Mutating an antibody Fv against a DUF6894 domain

The target was a DUF6894 domain-containing protein from Hyphomicrobiales: MKRYYFDLYNGDGLVSDENGQLFESPEQARAEAIRILHDIARDEMPDRDLVKITLKMRDTGGTQVLEASLTLNAAWTA

The starting Fv, with each chain numbered sequentially, was: VH: QVQLQESGAEVMKPGASVKISCKATGYTFTDYYMEWMKQRPGGGLEYIGEIDPEDGDTYYNEKFKGKATFTADTSSNTAYMQLSSLTSEDSAVYYCARRGYTIKYWGQGTTLTVSS VL: DIELTQSPATLSVTPGDSVSLSCRASQSVTFGLHWYQQKSHEPPRLLIKYAKQLASGIPSRFSGSGSGTDFTLSINSVETEDFGMYFCGQRYYSLLTFGGGTKLEIK

A model of the two together, with the target as the first chain:
Amino acid sequence: MKRYYFDLYNGDGLVSDENGQLFESPEQARAEAIRILHDIARDEMPDRDLVKITLKMRDTGGTQVLEASLTLNAAWTA
Amino acid sequence: QVQLQESGAEVMKPGASVKISCKATGYTFTDYYMEWMKQRPGGGLEYIGEIDPEDGDTYYNEKFKGKATFTADTSSNTAYMQLSSLTSEDSAVYYCARRGYTIKYWGQGTTLTVSS
Amino acid sequence: DIELTQSPATLSVTPGDSVSLSCRASQSVTFGLHWYQQKSHEPPRLLIKYAKQLASGIPSRFSGSGSGTDFTLSINSVETEDFGMYFCGQRYYSLLTFGGGTKLEIK
């Protein structure tokens, strides 16, 4: 079991994870990060033409070990 | 406009089964899981589970396994929840909701009354 | 499973009062918890996301604070339309859990 911390960057600011979650493996933590990112991005997409959501995962030493982003940019070209 | 329209109120006898519908409009039905919640009178909300309308994959809260069954019909953009072997404990308002990290879009609720 | 304990169960106030509602989680929640308002015969409405961020269209008299296991919803100068039920909620993997609610009622 290792503790990882998730930080969320959305259009409304930084949401820091101060306490983290325990995971059986870094692969399980990565899978959770990706699932959270998808859920949050889907919350935002119906309301905006430009969305960038970034999720960063840190270990106990404060080192960022994963970054995942989704970007939607919709613009008329005519 | 995202809208979730549930079926009307039901009055049922113990032991029966009921099927509640949730018709989705205003978004691509297969892009989002559909979730279901129970709220007893004067009580809090309980999560029942969810279905992926695209492939029919389901997750059930352990408390509701064997009680609730989810299906989805992509031709009508409608999700269904069946409740079996009804008892008075099943009397509640049932909500469908579109999955998100937070729950932004809710159906209007379906009131189920189970009485002898 | 994460349990959410809300207090008080009922809060009786006069319009214009400022109030705070509490929600305690049995264990730490990653992005904090979310707050919902429910008026009679209506589905819940999202008020605060990620403990502190105001949802779209929600008046600025609502605010959220807290981290870890202890969270607070504050209403500055309660208005008559604010009376109703308030729930905290959170998602862990697929599982949603909600607090038991706080009823805000007129004194």

All the structures and outcomes that follow were predicted by computation, and none was checked in the laboratory.

The first trial paired heavy-chain Y105R with light-chain T30D, and it ranked about level with the start. Heavy-chain Tyr105 had only grazed the target's Asp47, and arginine found no steady partner. In CDR-L1, Thr30 had rested against the target's Phe6 and Asp17 and hydrogen-bonded to Gln21. Aspartate kept only the Asp17 contact, putting like charges together. A new hydrogen bond from light-chain Tyr50 to the target's Glu44 may have compensated. Neither mutation was kept.

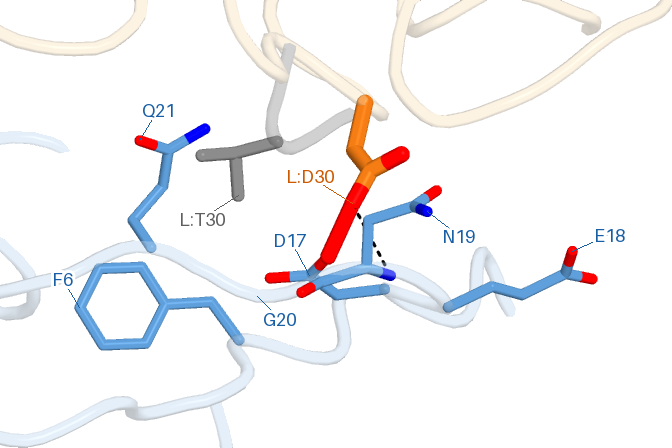
Light-chain T30D near the target's Phe6, Asp17 and Gln21, with the old side chain in gray, the new one in orange and target residues in blue. Dashes in these pictures mark polar contacts in a single prediction; the description keeps to bonds found in a majority of the models.

Trial 2 combined heavy-chain K104Y with light-chain S94R, and again the ranking hardly moved. Lys104, in CDR-H3, had formed a salt bridge with the target's Asp47, whereas tyrosine merely brushed Asp43. In CDR-L3, Ser94 had lightly touched the target's Arg35, and arginine made no lasting contact. The contacts did not explain why losing a salt bridge cost so little. The starting design stayed.

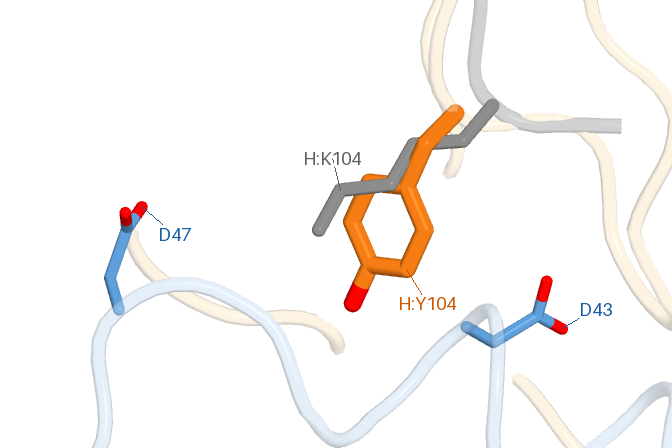
Heavy-chain K104Y with the target's Asp43 and Asp47.

Trial 3, light-chain Q53G and Y92F, left the expected binding essentially unchanged. Glycine gave up the hydrogen bond that Gln53 had made to the target's Asn10, along with its contact with Asp12. Phenylalanine at light-chain 92 still lay against the target's Gln21 and also reached Phe23, while light-chain Tyr93 gained a hydrogen bond to the target's Gln28. Gains and losses may have cancelled, and the pair was set aside.

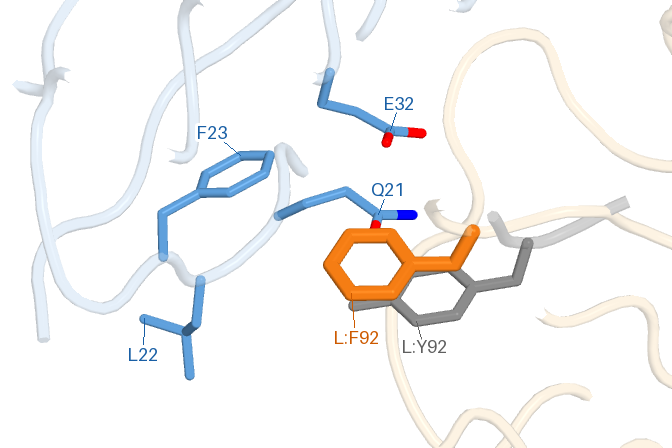
Light-chain Y92F beside the target's Gln21 and Phe23.

Heavy-chain Y32N and light-chain K49E came next, in trial 4, and ranked worse. Tyr32, in CDR-H1, had leaned on the target's Arg42, and the framework residue Lys49 had formed salt bridges with the target's Asp12 and Glu44. The mutant could not be placed reliably on the target. A glutamate facing two acids was a plausible culprit, but so was the missing aromatic ring. Both mutations were dropped.

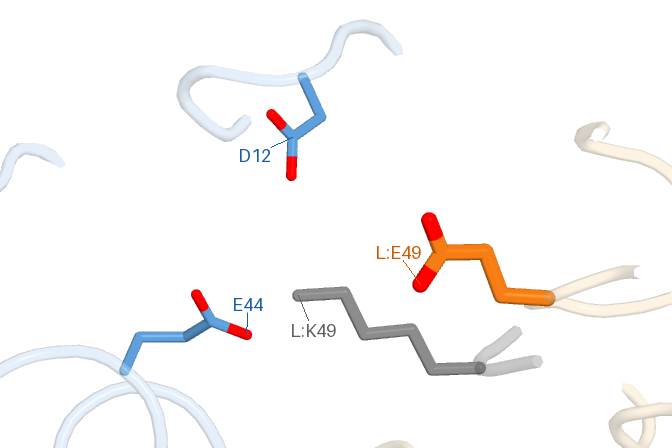
Light-chain K49E with the target's Asp12 and Glu44.

Trial 5 introduced light-chain F31I and S94D, and the result was expected to be a stronger binder. Phe31 had reached across a largely hydrophobic patch of the target, including Phe6, Leu8, Val15, Ile36, Ile40 and Leu55. The smaller isoleucine retained only Val15. Light-chain Asp94, like the serine before it, just skimmed the target's Arg35, though it now offered the opposite charge. Light-chain Tyr50 gained a hydrogen bond to the target's Glu44, and light-chain Lys49 lost its bridge to Asp12. The ring may have been crowded, or the new charge may have helped; this trial could not separate the two. The double mutant became the best design so far.

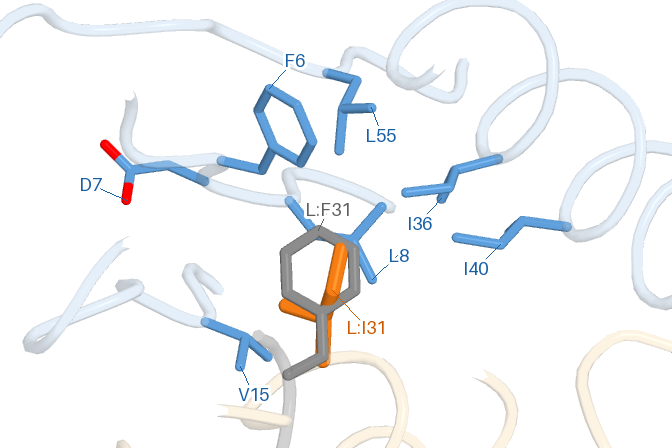
Light-chain F31I among the target's Phe6, Leu8, Val15, Ile36, Ile40 and Leu55.

In trial 6, heavy-chain G100S and light-chain T30S ranked far worse than the best design so far. Gly100, in CDR-H3, had been at the edge of contact with the target's Asp43, and light-chain Thr30 had sat against the target's Asp17. Chemically these were modest changes, yet no trustworthy binding arrangement emerged, so there were no new contacts to interpret. Neither was carried forward.

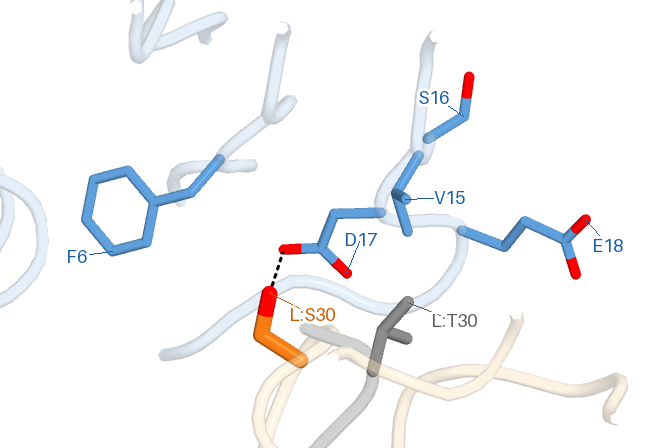
Light-chain T30S near the target's Val15, Asp17 and Glu18.

Trial 7 made heavy-chain G100S alone, and it was expected to be a weaker binder. Serine actually added a hydrogen bond to the target's Asp43, which glycine had scarcely touched. Perhaps the loop needed glycine's small size or backbone freedom more than another bond. The drop was smaller than in trial 6, suggesting that T30S had added to the damage there. Glycine stayed.

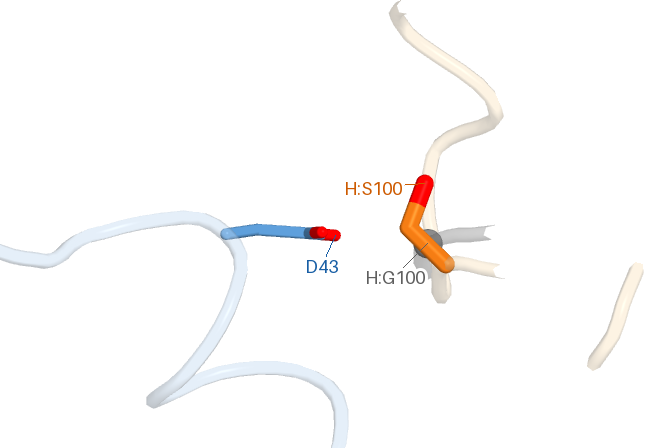
Heavy-chain G100S next to the target's Asp43.

With heavy-chain Y101N and light-chain Y92W, trial 8 ranked worse. Tyr101 had covered Ile36, Asp39 and Ile40 on a target helix. Asparagine preserved the Asp39 contact and a backbone hydrogen bond to Asp43 but lost both isoleucines. Light-chain Trp92 traded the target's Gln21 for Phe6 and Ile36, with a backbone hydrogen bond to Arg35, and light-chain Tyr50 lost its bond to the target's Glu44. Removing the ring from the hydrophobic side of that helix was a likely cost, although tryptophan could have contributed. The pair was discarded.

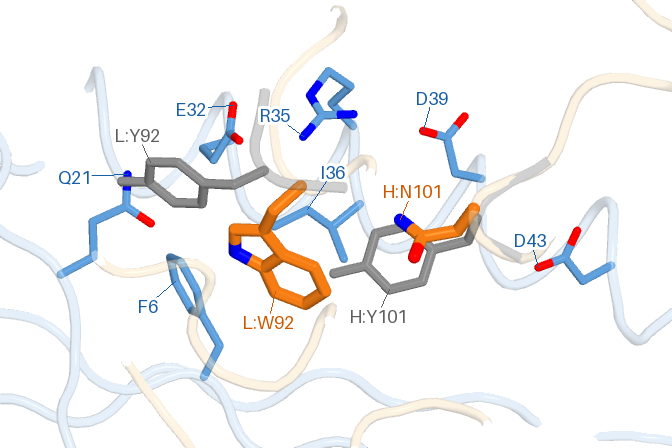
Light-chain Y92W and heavy-chain Y101N around the target's Phe6, Gln21, Arg35, Ile36, Asp39 and Asp43.

A weaker binder was also predicted for heavy-chain K104W, in trial 9. The salt bridge to the target's Asp47 disappeared, and tryptophan found nothing steady in its place. Tyrosine had lost the same bridge in trial 2 without a net penalty, albeit with a second mutation and in an earlier design, so tryptophan's bulk may have mattered as well as the charge. Lysine was retained.

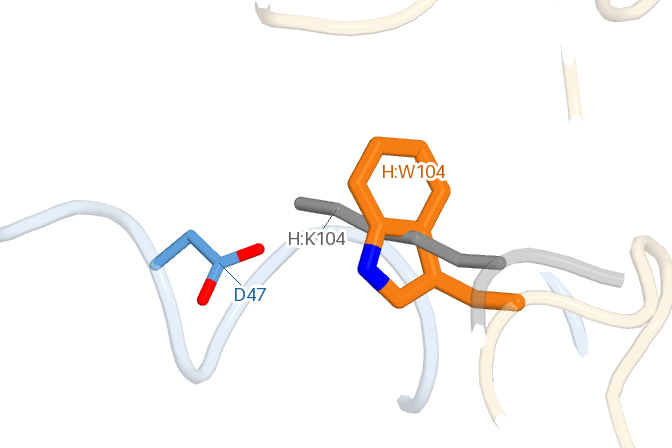
Heavy-chain K104W with the target's Asp47.

Trial 10, heavy-chain G100Q, ranked worse too. Glutamine made no more contact with the target's Asp43 than glycine had, but the binder shifted on the target. Heavy-chain Tyr32 came off the target's Arg42, and heavy-chain Arg99 lost its salt bridge to Asp39 and moved near the like-charged Arg42. Making room for a side chain seemed to have disturbed the neighbors, and the mutation was not kept.

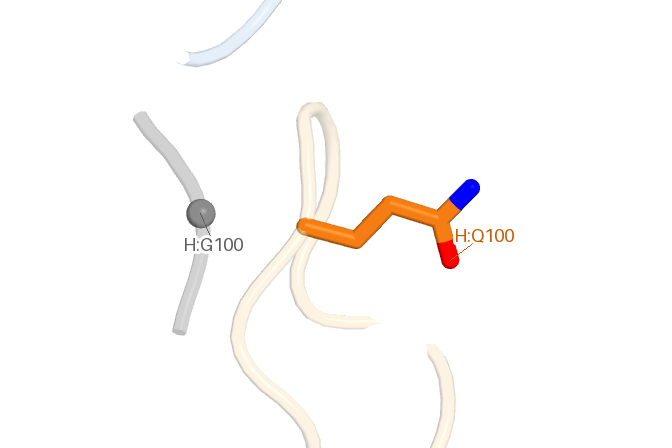
Heavy-chain G100Q, with the old binder laid onto the new pose.

Trial 11 was light-chain V29S, which ranked far better. Val29 had made no consistent contact with the target, and serine only lightly touched Phe6, Asp17, Gly20 and Gln21. The informative changes were next door. Light-chain Ser28 gained a backbone hydrogen bond to the target's Asn19, while light-chain Thr30 gained one to the target's Asp17 and also bonded to the backbone of Glu18. A smaller, polar residue probably let CDR-L1 settle against this target loop. This became the best design so far.

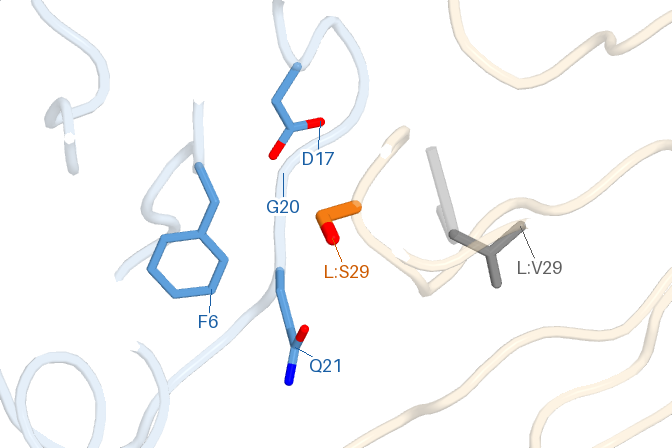
Light-chain V29S near the target's Phe6, Asp17, Gly20 and Gln21.

Light-chain S28N, in trial 12, was expected to bind more strongly still. Asparagine kept the backbone hydrogen bond that serine had made to the target's Asn19, while light-chain Tyr93 lost contacts with the target's Leu22 and Gln28. The contacts offered no explanation for the gain. The mutation was carried forward.

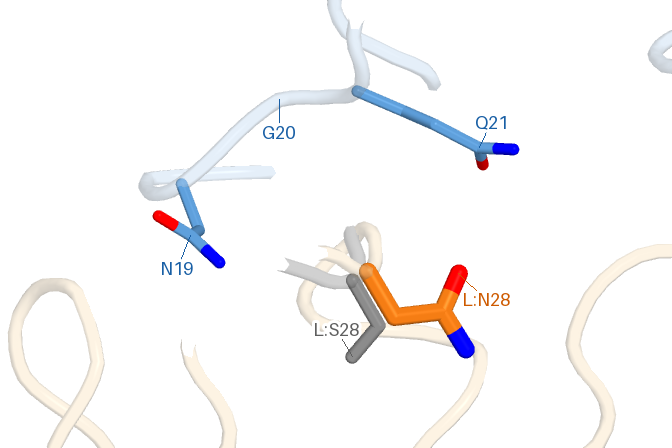
Light-chain S28N beside the target's Asn19, Gly20 and Gln21.

Trial 13 joined heavy-chain D31P to heavy-chain G100L and ranked far worse. Pro31 made a backbone hydrogen bond to the target's Arg42, which aspartate had only grazed, and Leu100 pressed against the target's Asp43. Meanwhile, heavy-chain Tyr32 lost its hydrogen bond to the backbone of the target's Arg42, and heavy-chain Arg99 lost its bridge to Asp39. This resembled the disturbance seen with glutamine, though proline might have shared the blame. Both were left behind.

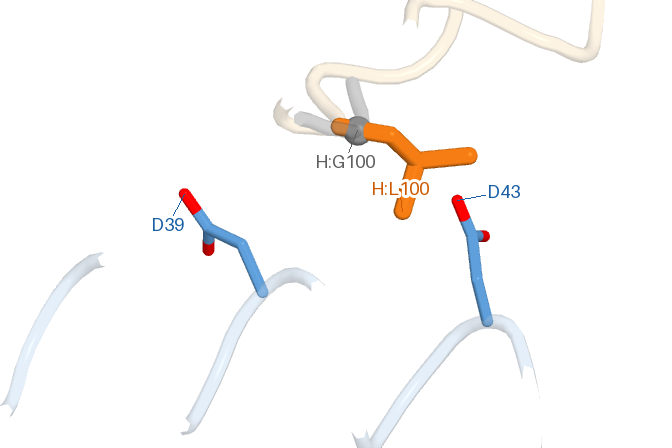
Heavy-chain G100L with the target's Asp39 and Asp43.

Heavy-chain G100K with light-chain Y93L, trial 14, was expected to be a much weaker binder. Lys100 reached the target's Asp47 and formed a salt bridge. Light-chain Tyr93 had rested on the target's Phe23 and Glu32, with a backbone hydrogen bond to Arg35; leucine instead lay on Arg35 and bonded through the backbone to Asp39. Backbone hydrogen bonds from light-chain Asn28 and Thr30 vanished, as did the bond from heavy-chain Tyr32. The new bridge apparently could not repay such scattered losses, and the pair was not kept.

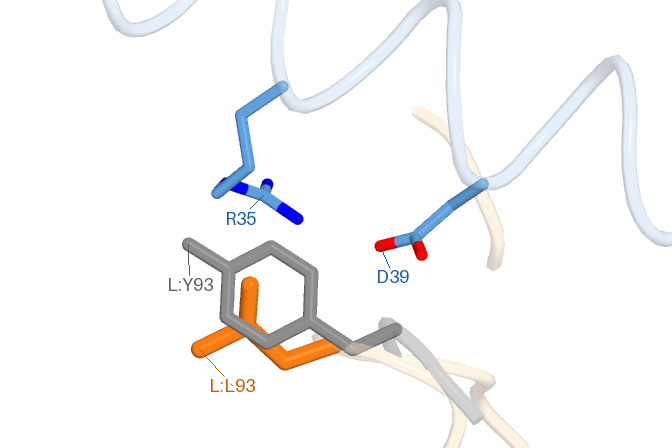
Light-chain Y93L near the target's Arg35 and Asp39, with the old binder laid onto the new pose.

In trial 15, heavy-chain G100V ranked far worse. Valine sat against the target's Asp43, and once more heavy-chain Tyr32 lost its hydrogen bond to the backbone of the target's Arg42. Here a single mutation sufficed. Since every replacement for Gly100 had fared poorly, whether polar, charged or hydrophobic, the likeliest reading was that the loop accommodated side chains badly at this point. Glycine remained.

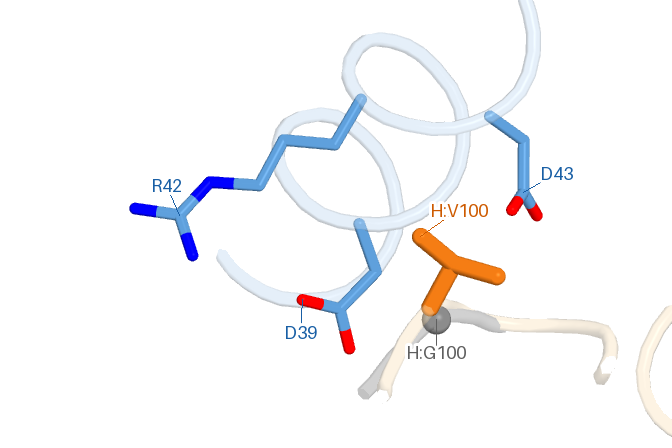
Heavy-chain G100V with the target's Asp39, Arg42 and Asp43.

The overall best was therefore the design from trial 12, carrying light-chain S28N, V29S, F31I and S94D and an unchanged heavy chain. It ranked far better than the start and had a confidently predicted interface.

Its sequence was: VH: QVQLQESGAEVMKPGASVKISCKATGYTFTDYYMEWMKQRPGGGLEYIGEIDPEDGDTYYNEKFKGKATFTADTSSNTAYMQLSSLTSEDSAVYYCARRGYTIKYWGQGTTLTVSS VL: DIELTQSPATLSVTPGDSVSLSCRASQNSTIGLHWYQQKSHEPPRLLIKYAKQLASGIPSRFSGSGSGTDFTLSINSVETEDFGMYFCGQRYYDLLTFGGGTKLEIK

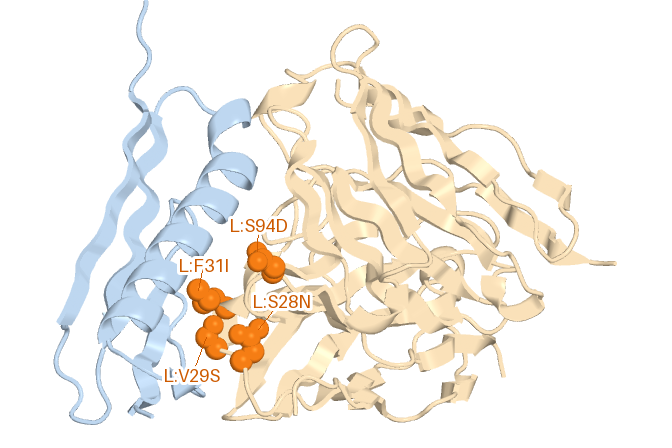
The final complex, with the target in pale blue, the binder in pale orange and the side chains that differ from the start as orange spheres.

So what did this target want from a binder? Along its loop from Asp17 to Asn19, the predictions favored a close, hydrogen-bonded fit, with asparagine at light-chain 28, a small polar serine at 29 and threonine at 30. They also favored, as a pair, isoleucine at light-chain 31, which ended up on the target's Leu8 and Val15, and aspartate at light-chain 94, which ended up in a salt bridge with the target's Arg35.

On the target's helix, the favored design placed aromatic rings against exposed side chains: heavy-chain Tyr101 on Ile36 and Ile40, heavy-chain Tyr32 on Arg42, light-chain Tyr50 on Ile40 and Glu44, and light-chain Tyr93 on Glu32 and the nearby Phe23. The target's acids met positive or polar partners, with heavy-chain Arg99 at Asp39, heavy-chain Thr102 at Asp43 and light-chain Lys49 at Glu44. These binder residues were never varied singly, so their individual worth remained uncertain.

Above all, the predictions argued against replacing heavy-chain Gly100, even when the new side chain made a bond of its own. They also disfavored tryptophan at heavy-chain 104 and, less certainly, an acid at light-chain 49 or the loss of the tyrosines at heavy-chain 32 and 101 and light-chain 93.